# Nanobody substitutions against a gammaproteobacterial phosphoribosyltransferase

Target phosphoribosyltransferase: MLCGDPGADGLDLCPDCISSLPYNTIACPRCAMPLESTVSRICGACQKTPPIFQSAFALFRYEEPIRHLIHSLKFGARYPCGRLLGSLMAEKLAAIQEKPDAIVPVPLHPGRYRKRGFNQAVEIARTVSRRLDISLDLDSCRRIRATPAQAELPARQRRTNLRNAFSIDAAIEHRHVAVLDDVITTGATVKEMAAALHRAGVARVDVWACARA

Starting nanobody, numbered sequentially along the chain: QVQLQESGGGLVQAGGSLRLSCAASGRTISRYDVGWFRQAPGKEREFVATVSESGRYTVYADFVKGRFTLSRDNAKNMVYLQMNSLKPEDTAVYYCGALDVNDYGDYDSDYDYWGQGTQVTVSS

In silico complex, binder last:
Amino acid sequence: MLCGDPGADGLDLCPDCISSLPYNTIACPRCAMPLESTVSRICGACQKTPPIFQSAFALFRYEEPIRHLIHSLKFGARYPCGRLLGSLMAEKLAAIQEKPDAIVPVPLHPGRYRKRGFNQAVEIARTVSRRLDISLDLDSCRRIRATPAQAELPARQRRTNLRNAFSIDAAIEHRHVAVLDDVITTGATVKEMAAALHRAGVARVDVWACARA
Amino acid sequence: QVQLQESGGGLVQAGGSLRLSCAASGRTISRYDVGWFRQAPGKEREFVATVSESGRYTVYADFVKGRFTLSRDNAKNMVYLQMNSLKPEDTAVYYCGALDVNDYGDYDSDYDYWGQGTQVTVSS
Repeated sequence: MLCGDPGADGLDLCPDCISSLPYNTIACPRCAMPLESTVSRICGACQKTPPIFQSAFALFRYEEPIRHLIHSLKFGARYPCGRLLGSLMAEKLAAIQEKPDAIVPVPLHPGRYRKRGFNQAVEIARTVSRRLDISLDLDSCRRIRATPAQAELPARQRRTNLRNAFSIDAAIEHRHVAVLDDVITTGATVKEMAAALHRAGVARVDVWACARA
Repeated sequence: QVQLQESGGGLVQAGGSLRLSCAASGRTISRYDVGWFRQAPGKEREFVATVSESGRYTVYADFVKGRFTLSRDNAKNMVYLQMNSLKPEDTAVYYCGALDVNDYGDYDSDYDYWGQGTQVTVSS
């Protein structure tokens, strides 16, 4: 539960609120899937079919109040929510041993129901980029426009029908990219984007997210 | 599949109030986040408000804060949007949408299920 206490930058959480968030502490290091064990380990799905990306990090399980924060950012265009989520992610990611060359946020599919041009992944990534001093690449990866047939699919089917969804600038020079998104559920989006980055010559792709369902 | 039907739209003078209802059938609404969206002629559909499946968390667009109140009654399978202090700019078709909390996507997830809409017209 968010305490809503006003503070610096217009958004603040008290220490008790921060400590009680649904951190994704016991998770698969390859796909960030939450585990019901006492230690982190490679999950059964990743053992059977390793993902094309090398590792995944998700700070939280996709539960309240994290769902509320993400909805506020996504639908209410609440920039302080993006700064908060990015700051919390950056604090945890500060310990990484192998720093990527760039953060590439998942590009926005043009949504009719959001503020035009607003991309929640970009807003989170701005804070992560600034805090970790990692380049933010907003230009190399583009979402390919859905065909009329694809646009008529139910949203669930659009999420699973991602073949050829991304185009990568052939001049991309990054060797190690962190793909950043707000939520990972099936991983289909980040898998397709990672595949596109590898085809463009990126040697290593990691995935960073606020939440994993 | 959940089916949604909006009601409660109509013509009202500026400063007036309306209460929109979203009735769910086919499944209980209790597993869904529910949102209200609106679309004025010649404009894109825009977010108005959303409430979590538990009813504990709501998000409002800036342009409606303090004037609109979203609530849900899972026992009656209903979601309500109380609209007060209406302005001519609020004139639009209002839609309710539902998102199954177990189906959040990796990708720009939108609400999966929609009603047909109810017209709200605010005269000056």

All structures and binding effects here are computed predictions, not experimental findings.

Round 1. With D110->E in CDR3, the binder was predicted to bind about as well as before. The aspartate had packed against target Y113, whereas the longer glutamate formed a salt bridge with target R158. One contact replaced another, and the starting design remained the template.

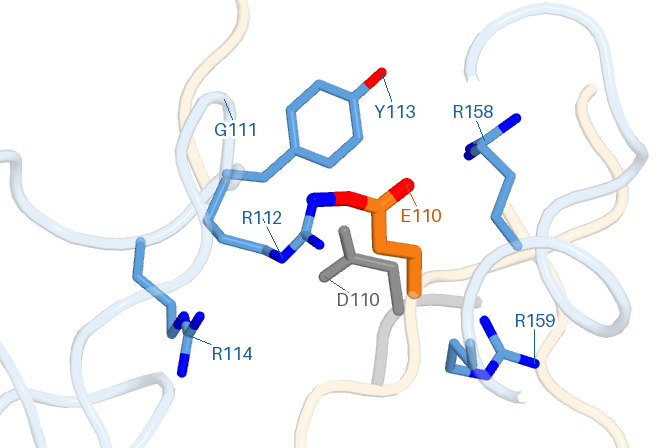
D110->E near target Y113 and R158, with the old side chain gray, the new one orange and target residues blue. In every panel, a dashed line is a polar contact in that particular model; the text goes by what most predictions agree on, which may be fewer bonds.

Round 2. Introducing Y104->L into CDR3 improved predicted binding. The tyrosine had packed against target Y62 and made a backbone hydrogen bond to target T185. Leucine packed against both, while binder G105 took up a backbone hydrogen bond to T185. A compact hydrophobic side chain may have let the loop settle better. This variant became the template.

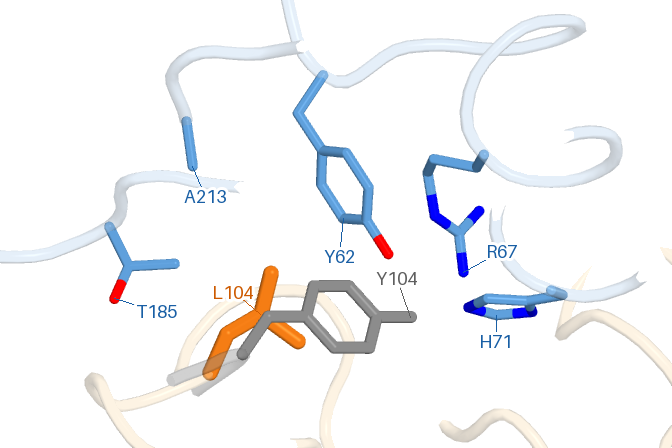
Y104->L with target Y62 and T185.

Round 3. The substitution was S52->G in CDR2, and the modelled hold on the target was looser. Serine had only grazed target E64, and glycine made no stable contact. In CDR3, binder L104 and D106 lost packing against target T185 and A188, respectively, but the local contacts did not explain why. Serine was retained.

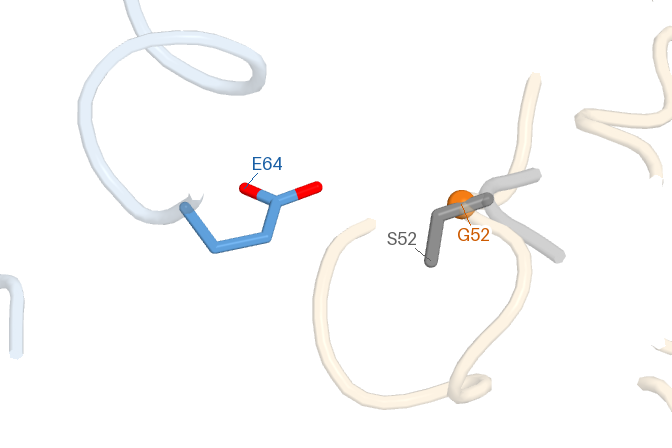
S52->G beside target E64.

Round 4. With T50->V in CDR2, the binder was expected to bind far worse. Threonine had no persistent target contact, yet the variant could not be placed confidently on the target. Valine has nearly the same shape but no hydroxyl, so that group may have supported the binder's own structure. The template was unchanged.

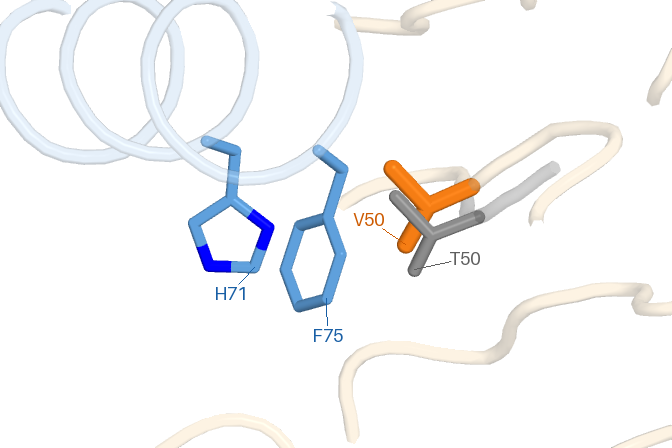
T50->V near target H71 and F75.

Round 5. Placing Y107->L in CDR3 severely impaired predicted binding. Tyrosine had packed against target H109, and the variant yielded no reliable binding arrangement. A purely aliphatic side chain may have been a poor match for this polar, arginine-rich region. The substitution was dropped.

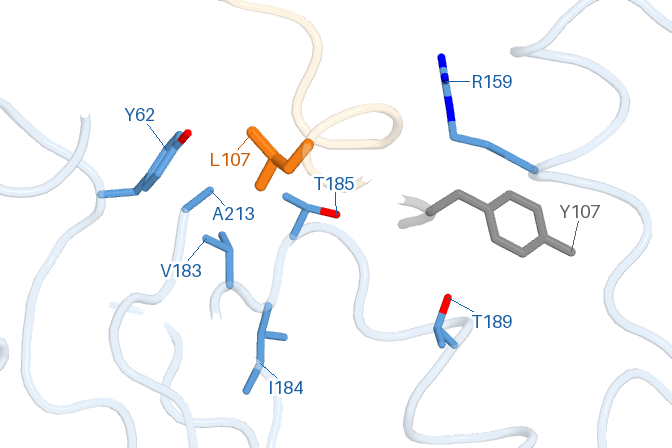
Y107->L, laid onto the template's pose, near target R159, T185 and T189.

Round 6. The substitution was Y113->D at the end of CDR3, and the computed hold was tighter. Tyrosine had only brushed target R156, and aspartate made no lasting contact, so direct contacts did not explain the gain. Negative charge near that arginine may have helped at a distance. Binder D113 was carried forward.

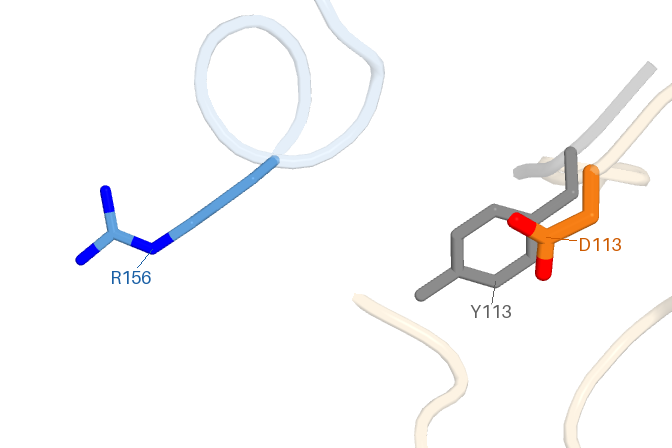
Binder Y113->D beside target R156.

Round 7. With L104->Q + G105->W in CDR3, predicted binding was far worse. Q104 hydrogen-bonded to target Y62 and still touched it, but lost leucine's packing against target T185. W105 pressed against target R156, R159 and T186, while binder D106 lost its packing on R159. Bulk at 105 or polarity at 104 could have been responsible, and neither was kept.

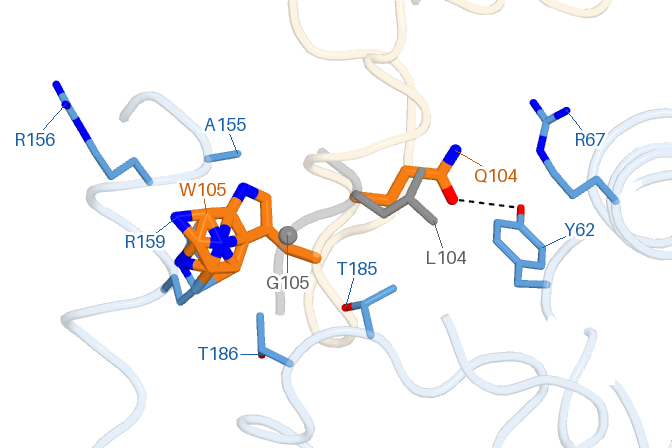
L104->Q + G105->W with target Y62, R156, R159, T185 and T186.

Round 8. Introducing S109->E + D110->E into CDR3 improved modelled binding. Serine had offered a backbone hydrogen bond to target K74, whereas E109 reached target Y62 and H71, hydrogen-bonding to and packing against both. E110 swapped a salt bridge with target R112 for one with R158 and added packing on target A155. The neutral result of round 1 hinted that E109 mattered, but that was on an earlier template and S109->E was never tested alone. Both entered the template.

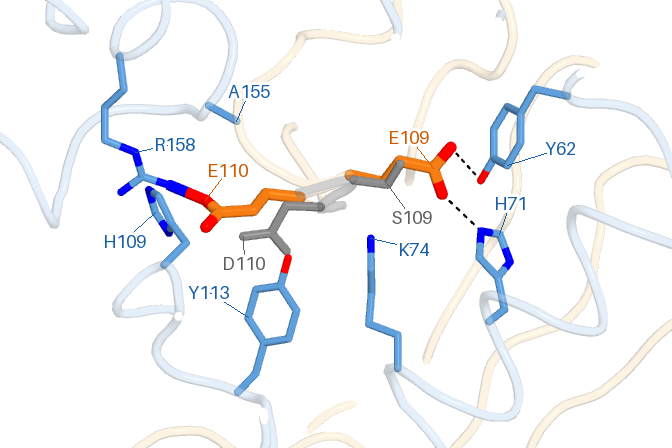
S109->E + D110->E with target Y62, H71, K74, A155 and R158.

Round 9. The substitution was Y107->D in CDR3, and the predicted hold was tighter. Tyrosine had hydrogen-bonded to target H109 and packed against H109, R158 and L162. Aspartate gave these up for a salt bridge with target R143. Set beside the leucine of round 5, this suggested that the site valued a suitable polar group more than hydrophobic bulk. D107 was carried forward.

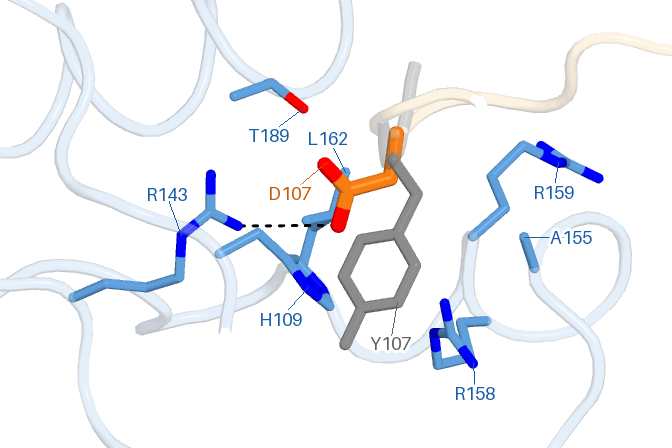
Y107->D with target H109, R143, R158 and L162.

Round 10. With S52->G in CDR2 of this later template, the binder was expected to bind about the same. Serine and glycine each made only marginal contact with target E64. Binder S54 gained a hydrogen bond to E64, and binder E109 traded a salt bridge with target R67 for one with K74. The cost seen in round 3 thus appeared to depend on the surrounding sequence. Serine stayed.

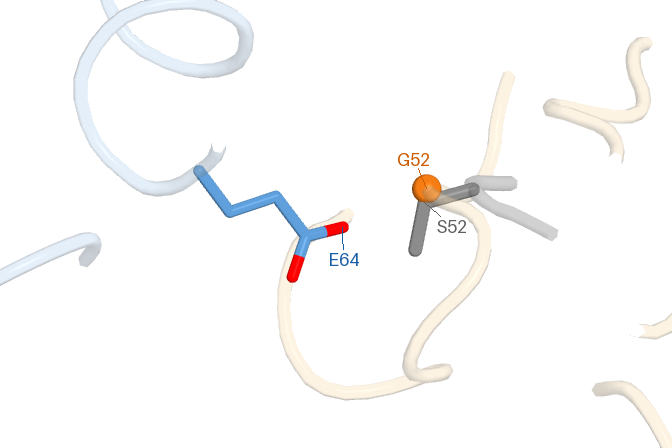
S52->G next to target E64.

Round 11. Introducing D103->W + D107->E into CDR3 greatly weakened predicted binding. W103 packed against target R156, which the aspartate had scarcely reached. E107 hydrogen-bonded to and packed against target H109 but lost the salt bridge to target R143, and binder L104 came away from target Y62. The pair removed a negative charge and added bulk, and either substitution might have displaced the loop. Both were discarded.

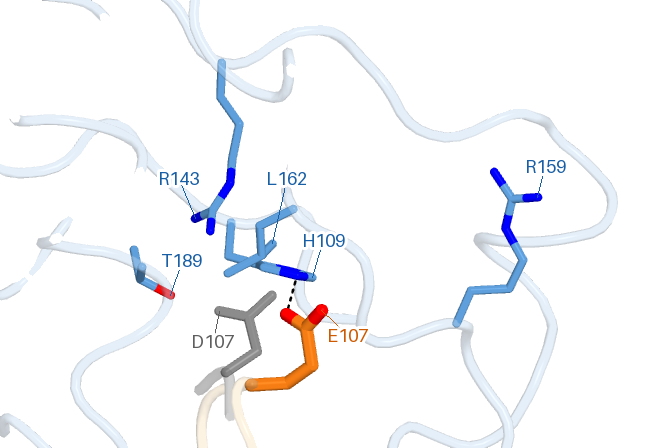
D107->E with target H109 and R143.

Round 12. The substitution was D108->E in CDR3, and the modelled hold was about the same. Both acids formed a salt bridge with target R114. Glutamate lost a hydrogen bond to target Q120, but it packed against target H109 and no longer sat close to the like charge of target D182. These effects may have cancelled, and the template kept D108.

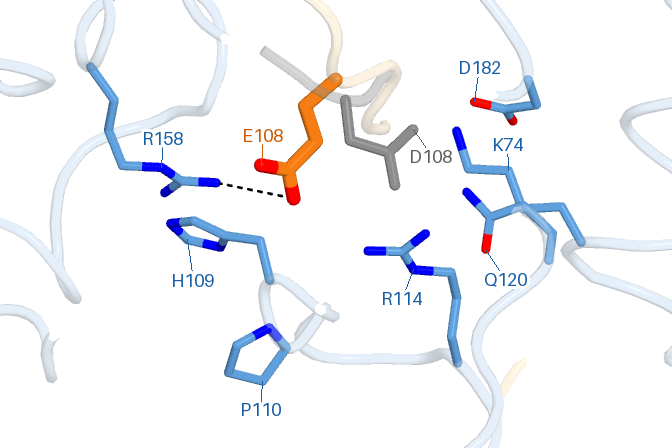
D108->E with target H109, R114, Q120 and D182.

Round 13. With Y57->G in CDR2, the binder was predicted to bind far worse. The tyrosine ring had covered target E64, P65 and H68, and without it no confident complex emerged. Lost packing was a likely cause, perhaps compounded by glycine's flexibility. Y57 was retained.

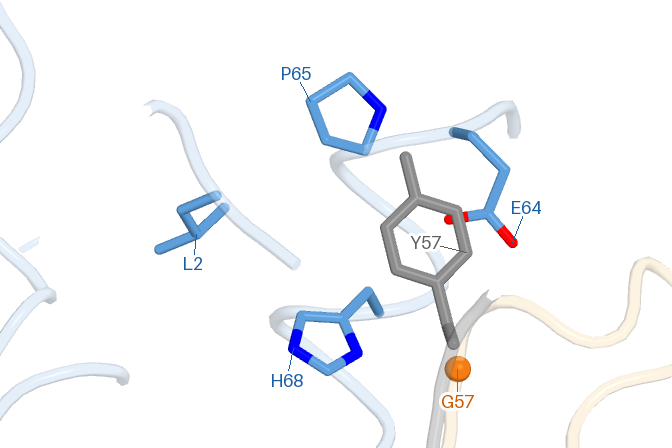
Y57->G with target E64, P65 and H68.

Round 14. Introducing D33->E + Y57->F, in CDR1 and CDR2, sharply impaired computed binding. F57 preserved the packing against target E64, P65 and H68. E33 hydrogen-bonded to target H71, but lost aspartate's salt bridge with target R67 and approached the like-charged E64. Binder E109 also lost its contacts with target Y62 and R67. This cast suspicion on the longer acid, although the missing tyrosine hydroxyl could not be excluded. The template was unchanged.

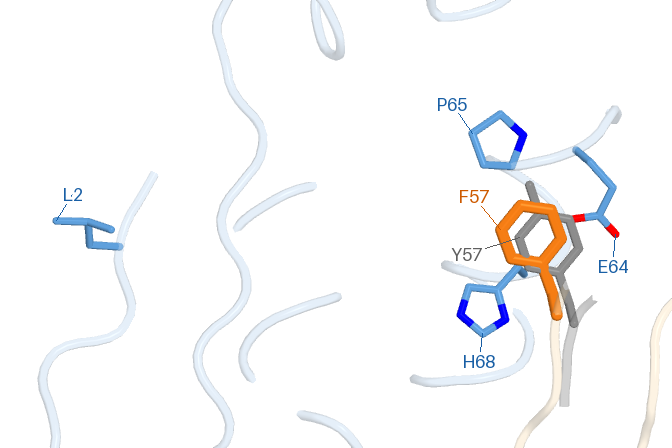
Y57->F with target E64, P65 and H68.

Round 15. The substitution was G105->Q in CDR3, and the predicted hold was neither clearly tighter nor looser. Glycine's backbone hydrogen bond to target T185 gave way to a glancing contact with target T186. Binder D106 lost its contacts with T186, while binder D108 gained a salt bridge with target R143. The position evidently tolerated a flexible side chain, but glycine stayed.

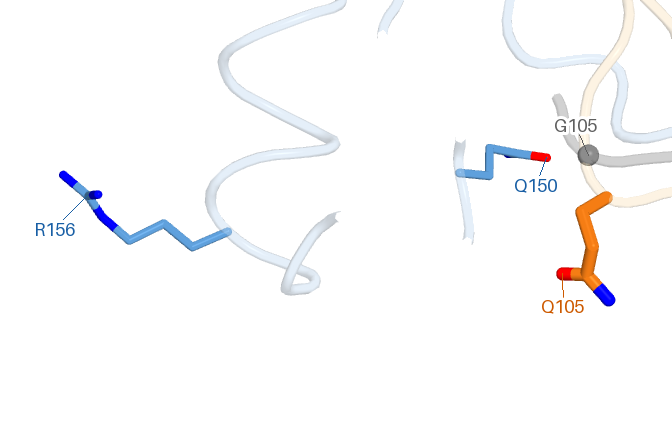
G105->Q near target Q150 and R156.

The best design was the template from round 9, carrying Y104->L + Y107->D + S109->E + D110->E + Y113->D. It had a confidently modelled interface and was predicted to bind far better than the starting nanobody.

Final sequence: QVQLQESGGGLVQAGGSLRLSCAASGRTISRYDVGWFRQAPGKEREFVATVSESGRYTVYADFVKGRFTLSRDNAKNMVYLQMNSLKPEDTAVYYCGALDVNDLGDDDEEYDDWGQGTQVTVSS

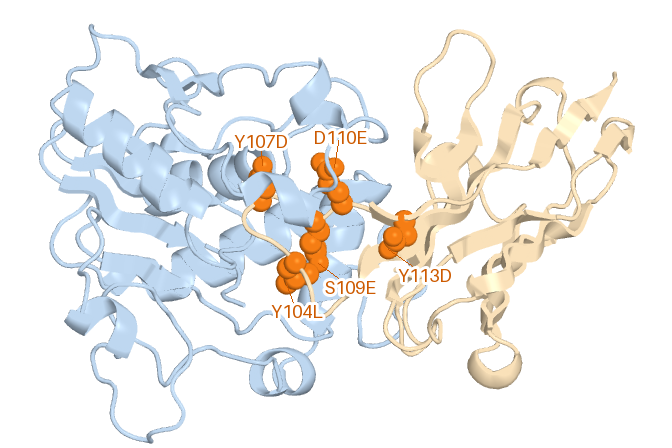
The final complex, with the target pale blue, the binder pale orange and side chains that differ from the start as orange spheres.

Overall, the predictions favored an acidic CDR3 facing the target's arginines. In the final model, binder D106 paired with target R159, D107 with R143, D108 with R114, E110 with R158, and both D112 and D113 with R156. Binder E109 reached target Y62, H71 and R67. Outside CDR3, binder D33 and E53 paired with target R67, and binder D62 with target R78.

The favored packing residues were a leucine at binder position 104, against target Y62 and T185, and an aromatic ring at 57, over target E64, P65 and H68. Binder F37, F47, Y111 and W114 together covered target F75 and Y113, though these positions were never varied.

The predictions argued against valine at binder position 50, glycine at 57 and leucine at 107, and glycine at 52 was neutral at best. Tryptophan at 103 or 105 and glutamate at 33 or 107 also warranted caution, although each was tested only within an unfavorable pair. Added contacts alone did not assure better predicted binding, and the favored designs placed short or long acids where each could reach a complementary partner.